Engineer: The binder covers a helical face and a neighboring strand and loop on the ribosomal processing cysteine protease Prp from Aerococcus.

The target sequence is: MIQAKFKCKDGSFVSMTVLGHALSGEYGHDIVCAAVSTLTFSLVNNLERLTQVAPIVDLDPDGGYLYCEIPADLDESQARIAQILFKSCYYALKDDVSASQPDYLQVSLNK

The starting minibinder, 69 residues long, is: SPPTVDELKQIIRELAAEIDDPKVKAVAEAFLKHYNLPASAVVLSAFITFLRRQLRREQAARARRSRQQ

Here is the predicted structure of the unmutated complex.
Amino acid sequence: MIQAKFKCKDGSFVSMTVLGHALSGEYGHDIVCAAVSTLTFSLVNNLERLTQVAPIVDLDPDGGYLYCEIPADLDESQARIAQILFKSCYYALKDDVSASQPDYLQVSLNK
Amino acid sequence: SPPTVDELKQIIRELAAEIDDPKVKAVAEAFLKHYNLPASAVVLSAFITFLRRQLRREQAARARRSRQQ
């Protein structure tokens, strides 16, 4: 139901799209929504905190869509930090959430 | 002591009132409605950090417009 889609280009992360994490009142779904939202907002917050450049972000009003893109104007050091942060978020969603809750979260990596 | 869910929600209300972006305000309303358990503090805290950065960006944009006028 929830989808977290990571886009890569030439072996580097470009963006993350998260869909279907709007709260529905279903208890099991809403717990996974909270975990996904916490991890993905942490990615957005830490990108700006640690690179000093705000990522490109888009949201839908119901809270069931989050888009985050690495900005084009990062220097080499900032870009390296952004890649580590994206990779950390990808593994947390894939290995720590989706692996234990596969009925609620699918994580994909599109080239 | 760590803030309660009610204290975190009050912070969200205050930040959302100052934010211009209608999508961000709508997400804040959804969070206020649905996150009601003590454990909700984790997601509400991460969202507060996002809101503070959103407001700071909007305030900077307002300041730039004022200098150009």
């Amino acid at each position: 139901m929830i989808q977290a889609k990571f886009k890569c280009k030439d072996g580097s992360f470009v963006s993350m799209t998260v869909l279907g994490h709007a709260l529905s009142g279903e208890y099991g779904h809403d717990i996974v929504c909270a975990a996904v939202s916490t991890l993905t907002f942490s990615l957005v917050n830490n990108l700006e905190r640690l690179t000093q450049v705000a990522p490109i972000v888009d949201l839908d009003p119901d809270g069931g869509y989050l888009y985050c893109e690495i900005p084009a104007d990062l220097d080499e050091s900032q870009a390296r930090i952004a890649q580590i942060l994206f990779k950390s978020c990808y593994y947390a969603l894939k290995d720590d959430v989706s692996a234990s809750q596969p009925d609620y979260l699918q994580v994909s990596l599109n080239k | 002591s760590p803030p309660t869910v009610d204290e975190l929600k009050q912070i969200i209300r205050e930040l959302a009132a100052e934010i211009d972006d209608p999508k961000v305000k709508a997400v804040a309303e959804a969070f206020l409605k649905h996150y009601n358990l003590p454990a909700s503090a984790v997601v509400l805290s991460a969202f507060i950090t996002f809101l503070r950065r959103q407001l700071r960006r909007e305030q900077a944009a307002r300041a730039r417009r004022s200098r150009q006028q």

Analyst: Its third helix lies along the target's T38, F41, N45 and E48, while its second reaches the target's D58 to G63. All structures and binding outcomes here are computed predictions, not measurements. Each variant is made from, and compared with, the best design so far, called the reference.

Engineer: Are A26G and A30Q tolerated without loss of affinity?

Analyst: Yes, predicted affinity even improves, and this becomes the reference. In helix 2, G26 only grazes target P61, where alanine rested, but the longer Q30 lies against target D62, which A30 hardly reached. Binder Y35 also gains a hydrogen bond to the target's A34 backbone. Either substitution could be responsible.

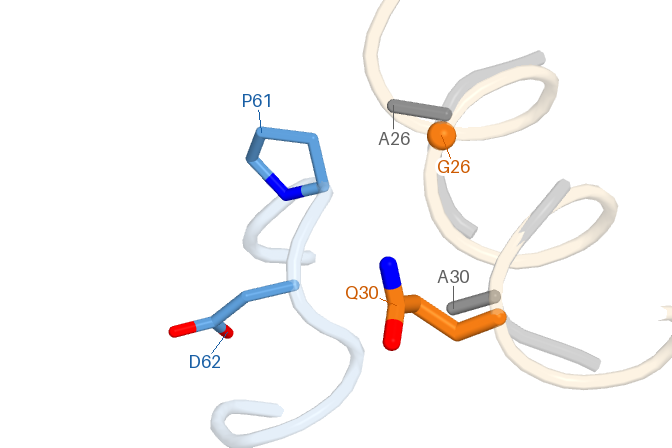
A26G and A30Q near target P61 and D62, with old side chains gray, new ones orange and target residues blue. The close-ups each come from a single predicted structure, whose polar contacts are dashed; the text follows the consensus of the predictions, so the two can differ.

Engineer: With Y35Q and R57N, would the binder hold on more firmly?

Analyst: No, far less firmly in the prediction, and no reliable pose emerges. In the reference, loop residue Y35 touches target L23 and A34, and R57 in helix 3 pairs with target E48. Losing the ring, the charge or both probably matters.

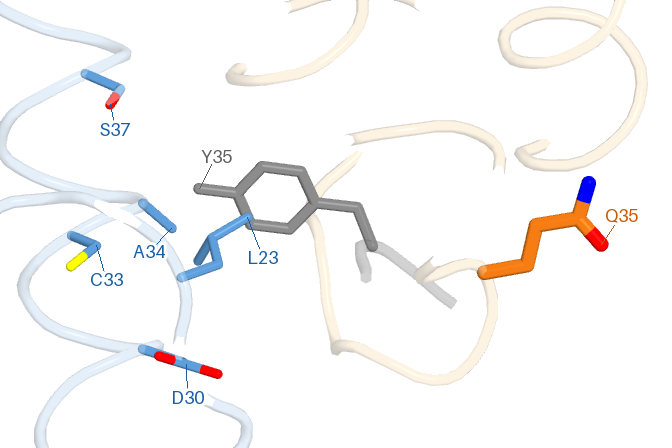
Y35Q, laid onto the reference pose, near target L23, A34 and S37.

Engineer: Say we introduce K23L. Gain, loss or no real change?

Analyst: A large predicted loss, with no dependable placement. K23 in helix 2 forms a salt bridge with target D58 and lies against target L59 and P61. Leucine cannot pair with the acid, which likely explains it.

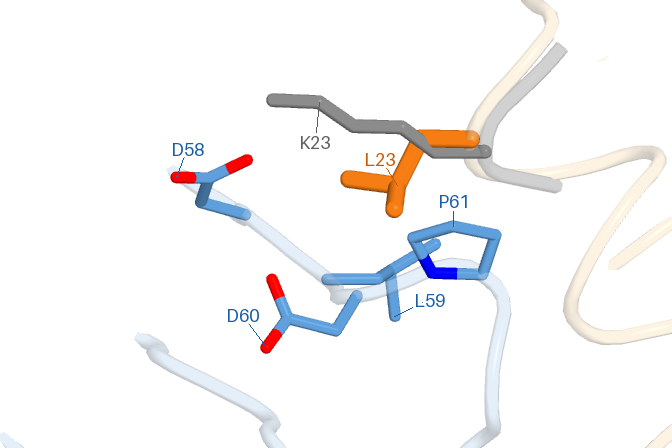
K23L, laid onto the reference pose, near target D58, L59 and P61.

Engineer: What's the binding outcome of V43I with T49I?

Analyst: A large predicted reduction, leaving the pose uncertain. In the reference's helix 3, V43 sits against target A34 and S37, and T49 against target N45. Isoleucine may crowd the first site or suit the polar second one poorly.

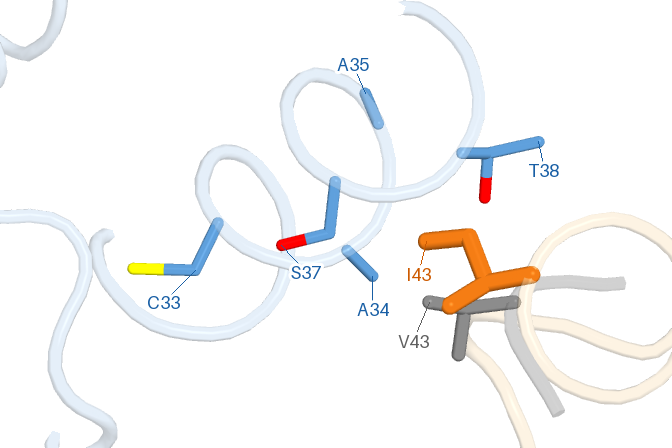
V43I, laid onto the reference pose, near target A34, S37 and T38.

Engineer: What do H34N and V42A do to affinity?

Analyst: They sharply reduce predicted affinity, and the binder finds no convincing position. H34 in helix 2 ordinarily meets target L23, while V42 in helix 3 brushes target T38. The smaller replacements may leave those patches uncovered.

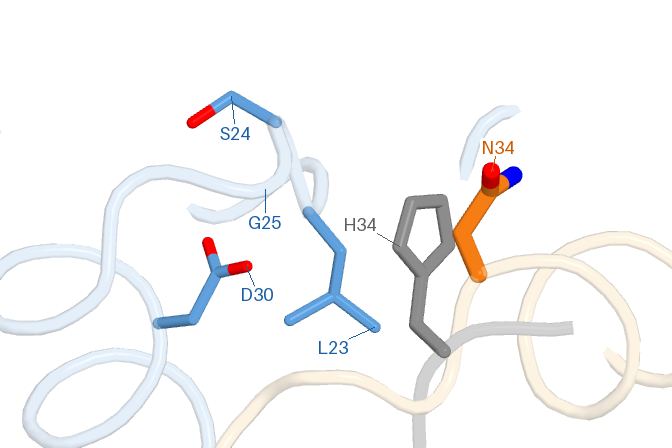
H34N, laid onto the reference pose, near target L23 and S24.

Engineer: Are F31M and F50M tolerated?

Analyst: No, predicted affinity falls. Both methionines still touch target F41, but M50 in helix 3 loses phenylalanine's reach to V57 and L59 on the target strand. A broad, rigid ring seems better at spanning helix and strand, though M31 may share the blame.

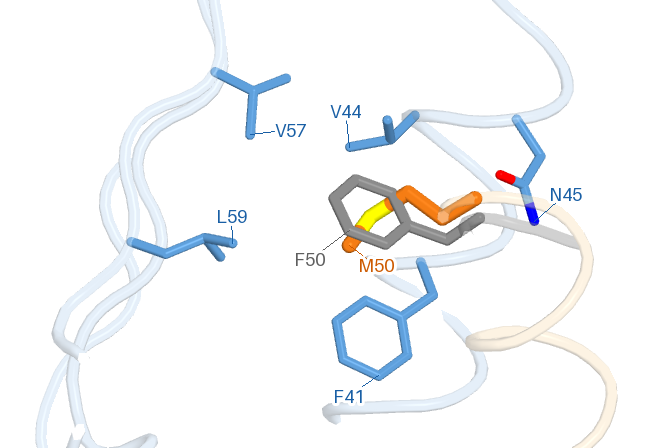
F50M among target F41, V44, V57 and L59.

Engineer: Would Y35F with F47L give a firmer hold?

Analyst: No, the predicted hold is far weaker. F35 still meets target L23 and A34 but lacks the hydroxyl for bonding to the A34 backbone. L47 in helix 3 still touches target F41, without an aromatic ring. Either loss could matter.

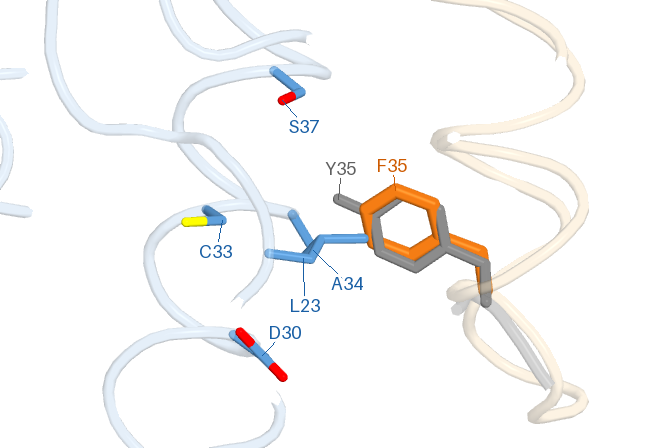
Y35F near target L23, A34 and S37.

Engineer: Suppose we put in Y35R and F47M. Gain, loss or neither?

Analyst: A large computed loss, with no trustworthy pose. Arginine brings charge to where tyrosine fits against the target's nonpolar L23 and A34, and methionine removes a ring beside target F41. Both are plausible costs.

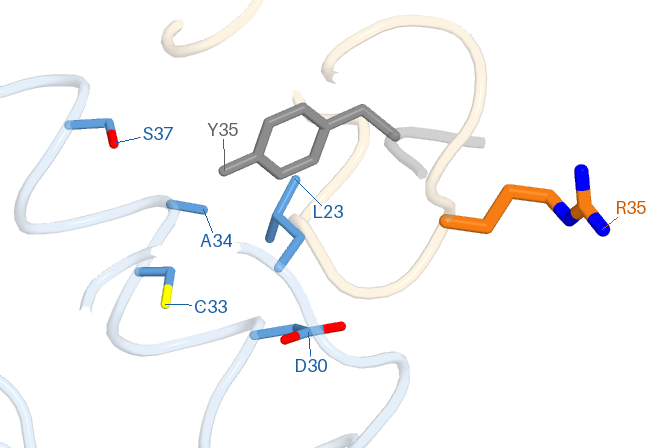
Y35R, laid onto the reference pose, near target L23, D30 and A34.

Engineer: What's the outcome of V43A?

Analyst: A predicted improvement, and it joins G26 and Q30 in the reference. A43 keeps valine's contact with target A34, gives up target S37 and makes a backbone hydrogen bond with target T38. Binder Y35 now bonds to the target's S37 and C33 backbone instead of A34. The smaller side chain may let the tyrosine settle in, consistent with the poor showing of the V43I variant.

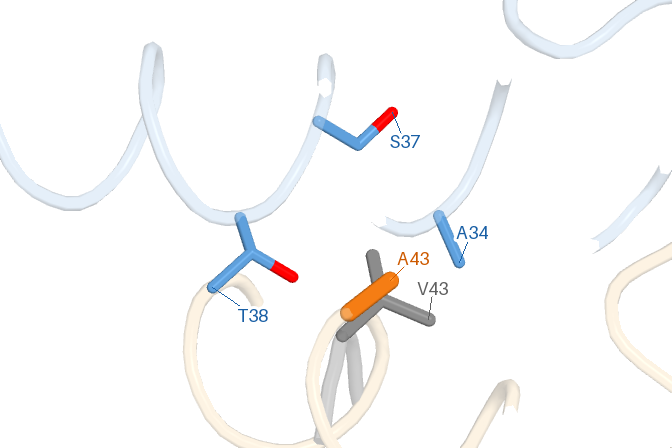
V43A near target A34, S37 and T38.

Engineer: What do S40H and R53N do to affinity?

Analyst: They raise predicted affinity, and both are carried forward. In helix 3, H40 rests against target D30, which serine only skimmed. N53 gives up arginine's salt bridge with target E48 but removes a positive charge beside target R49, and binder R56 takes up the pairing with E48. Binder Y35 also regains its bond to target A34. Better packing, less repulsion or both may account for the gain.

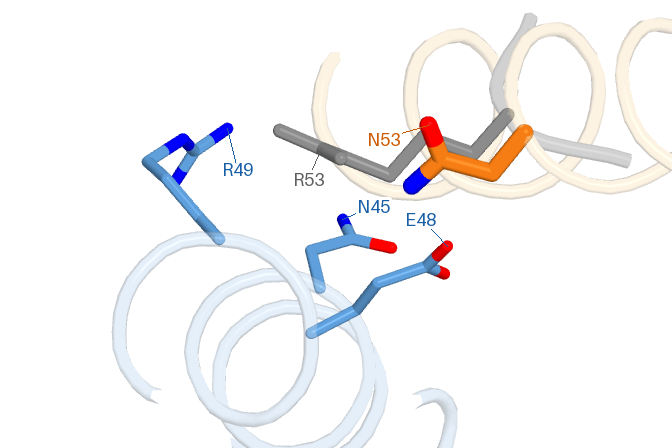
R53N near target N45, E48 and R49.

Engineer: Can the binder take Q30R and F50S without losing affinity?

Analyst: No, predicted affinity drops steeply, and the pose is unresolved. Serine is too small and polar to replace F50 against target F41, V44, V57 and L59. That seems the likelier cause, though replacing Q30 beside target D62 could contribute.

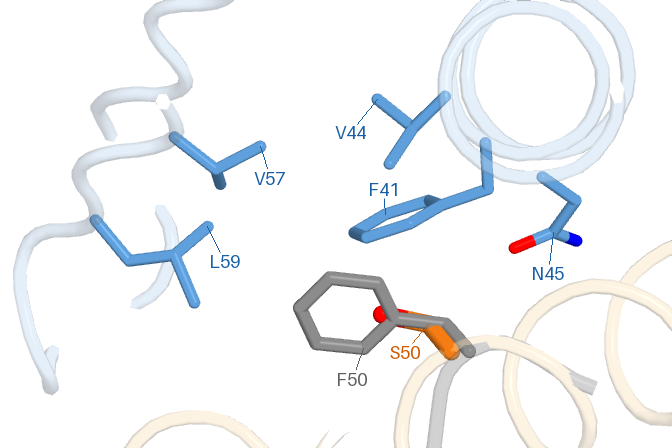
F50S, laid onto the reference pose, among target F41, V44, V57 and L59.

Engineer: Would K23I and A46L tighten the grip?

Analyst: No, the modelled grip is far looser. I23 touches target L59, D60 and P61 but forfeits the salt bridge with target D58. In helix 3, L46 extends beyond alanine's contact with target T38 to target F41 and S42. The added contacts may reflect crowding, or simply fail to repay the lost charge pair.

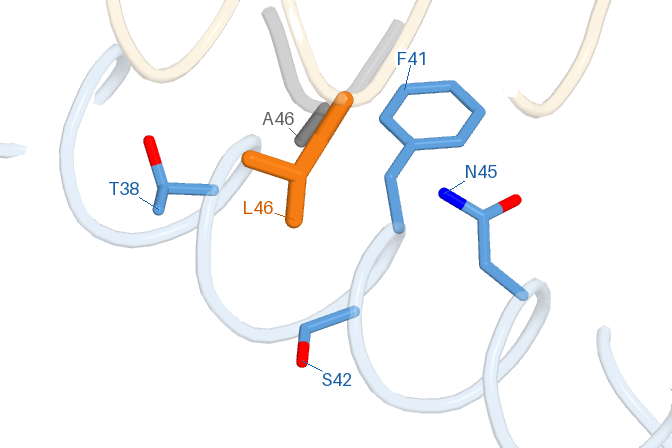
A46L near target T38, F41, S42 and N45.

Engineer: Say we make G26W and T49L. Which way does binding go?

Analyst: Far down, by prediction. Unlike glycine, W26 presses against target P61 and bonds to its backbone, but binder V27 loses its own backbone bond there, and binder Q30 leaves target D62. L49 touches target N45 as threonine does. The bulky ring may disturb how helix 2 meets the target loop.

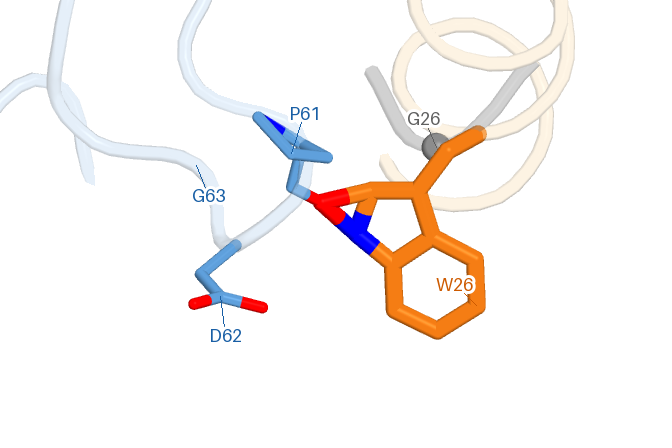
G26W near target P61, D62 and G63.

Engineer: What's the binding outcome of Q30K with N53H?

Analyst: No meaningful predicted shift, so the reference stays. K30 keeps the contact with target D62 and adds target L23, while H53 lies against target N45 and E48, which asparagine only brushes. The extra contacts bring no evident net benefit.

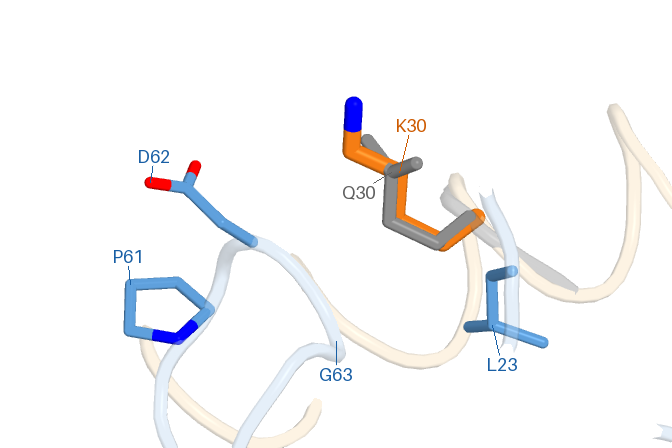
Q30K near target L23 and D62.

Engineer: What does F31W do to affinity?

Analyst: It reduces predicted affinity. Like phenylalanine, W31 in helix 2 touches target S37 and F41, but binder Y35 loses its hydrogen bonds to the backbone of target C33 and A34. The larger ring probably unsettles that tyrosine.

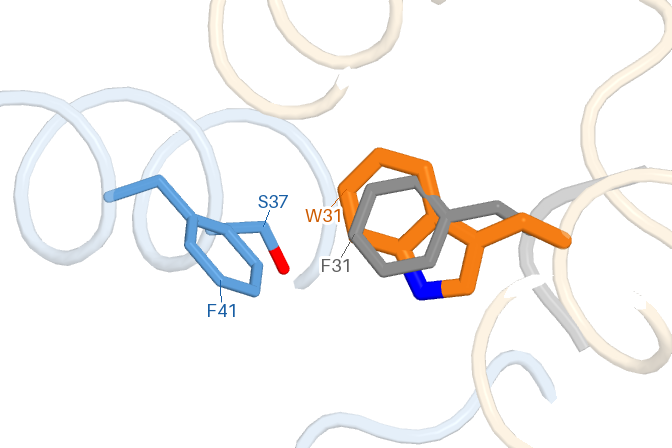
F31W near target S37 and F41.

Engineer: Are H34L and R57A tolerated?

Analyst: No, a large loss is predicted. L34 meets target L23, whereas histidine in this reference meets target S24, and A57 loses the salt bridge with target E48. Binder Y35 also loses target C33, and binder F31 loses target S37. The damage could come from either substitution.

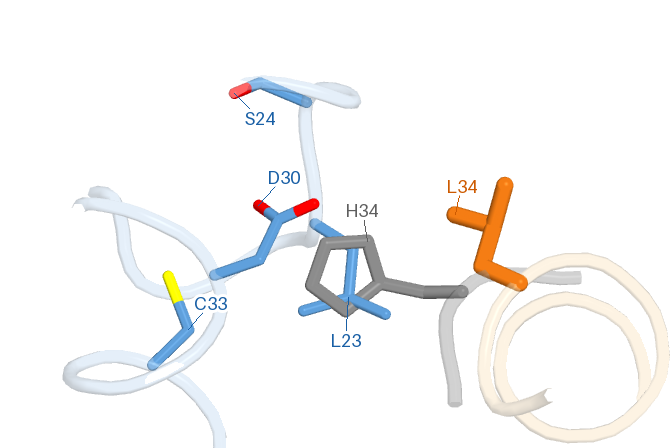
H34L near target L23 and S24.

Engineer: Which design comes out best overall?

Analyst: The one carrying A26G, A30Q, S40H, V43A and R53N. It is predicted to bind far better than the start, and its interface is modelled with confidence.

Its sequence is: SPPTVDELKQIIRELAAEIDDPKVKGVAEQFLKHYNLPAHAVALSAFITFLRNQLRREQAARARRSRQQ

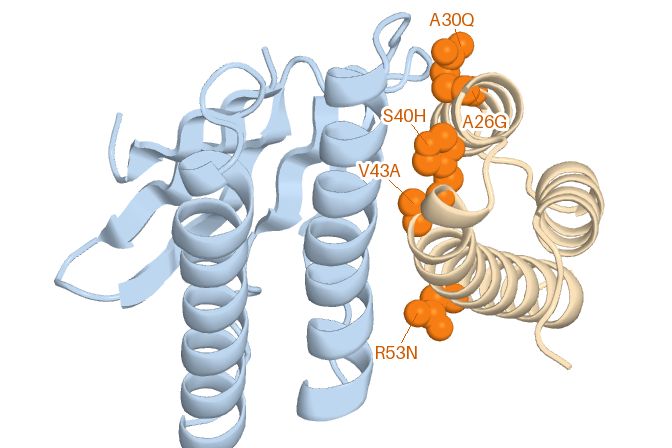
The whole final complex, with the target pale blue, the binder pale orange and side chains that differ from the start as orange spheres.

Engineer: What does this target want from a binder?

Analyst: The predictions favor phenylalanines at binder positions 31, 47 and 50 around target F41, with F50 reaching the strand, and tyrosine at 35 bonding to target C33, A34 and S37. They favor positive side chains facing the acids: binder K23 at target D58, and binder R56 and R57 at target E48. At the edges, the binder's polar Q30, H34 and H40 fit well, as does neutral N53 near target R49.

They also favor small residues at binder positions 26, 43 and 46. Most of these preferences rest on paired substitutions, with only positions 23, 31 and 43 changed alone. Within that limit, the predictions argue against adding bulk at the tight sites, enlarging F31, replacing the aromatic core, or giving up the salt bridges of K23 and R57 or the hydrogen bonds of Y35.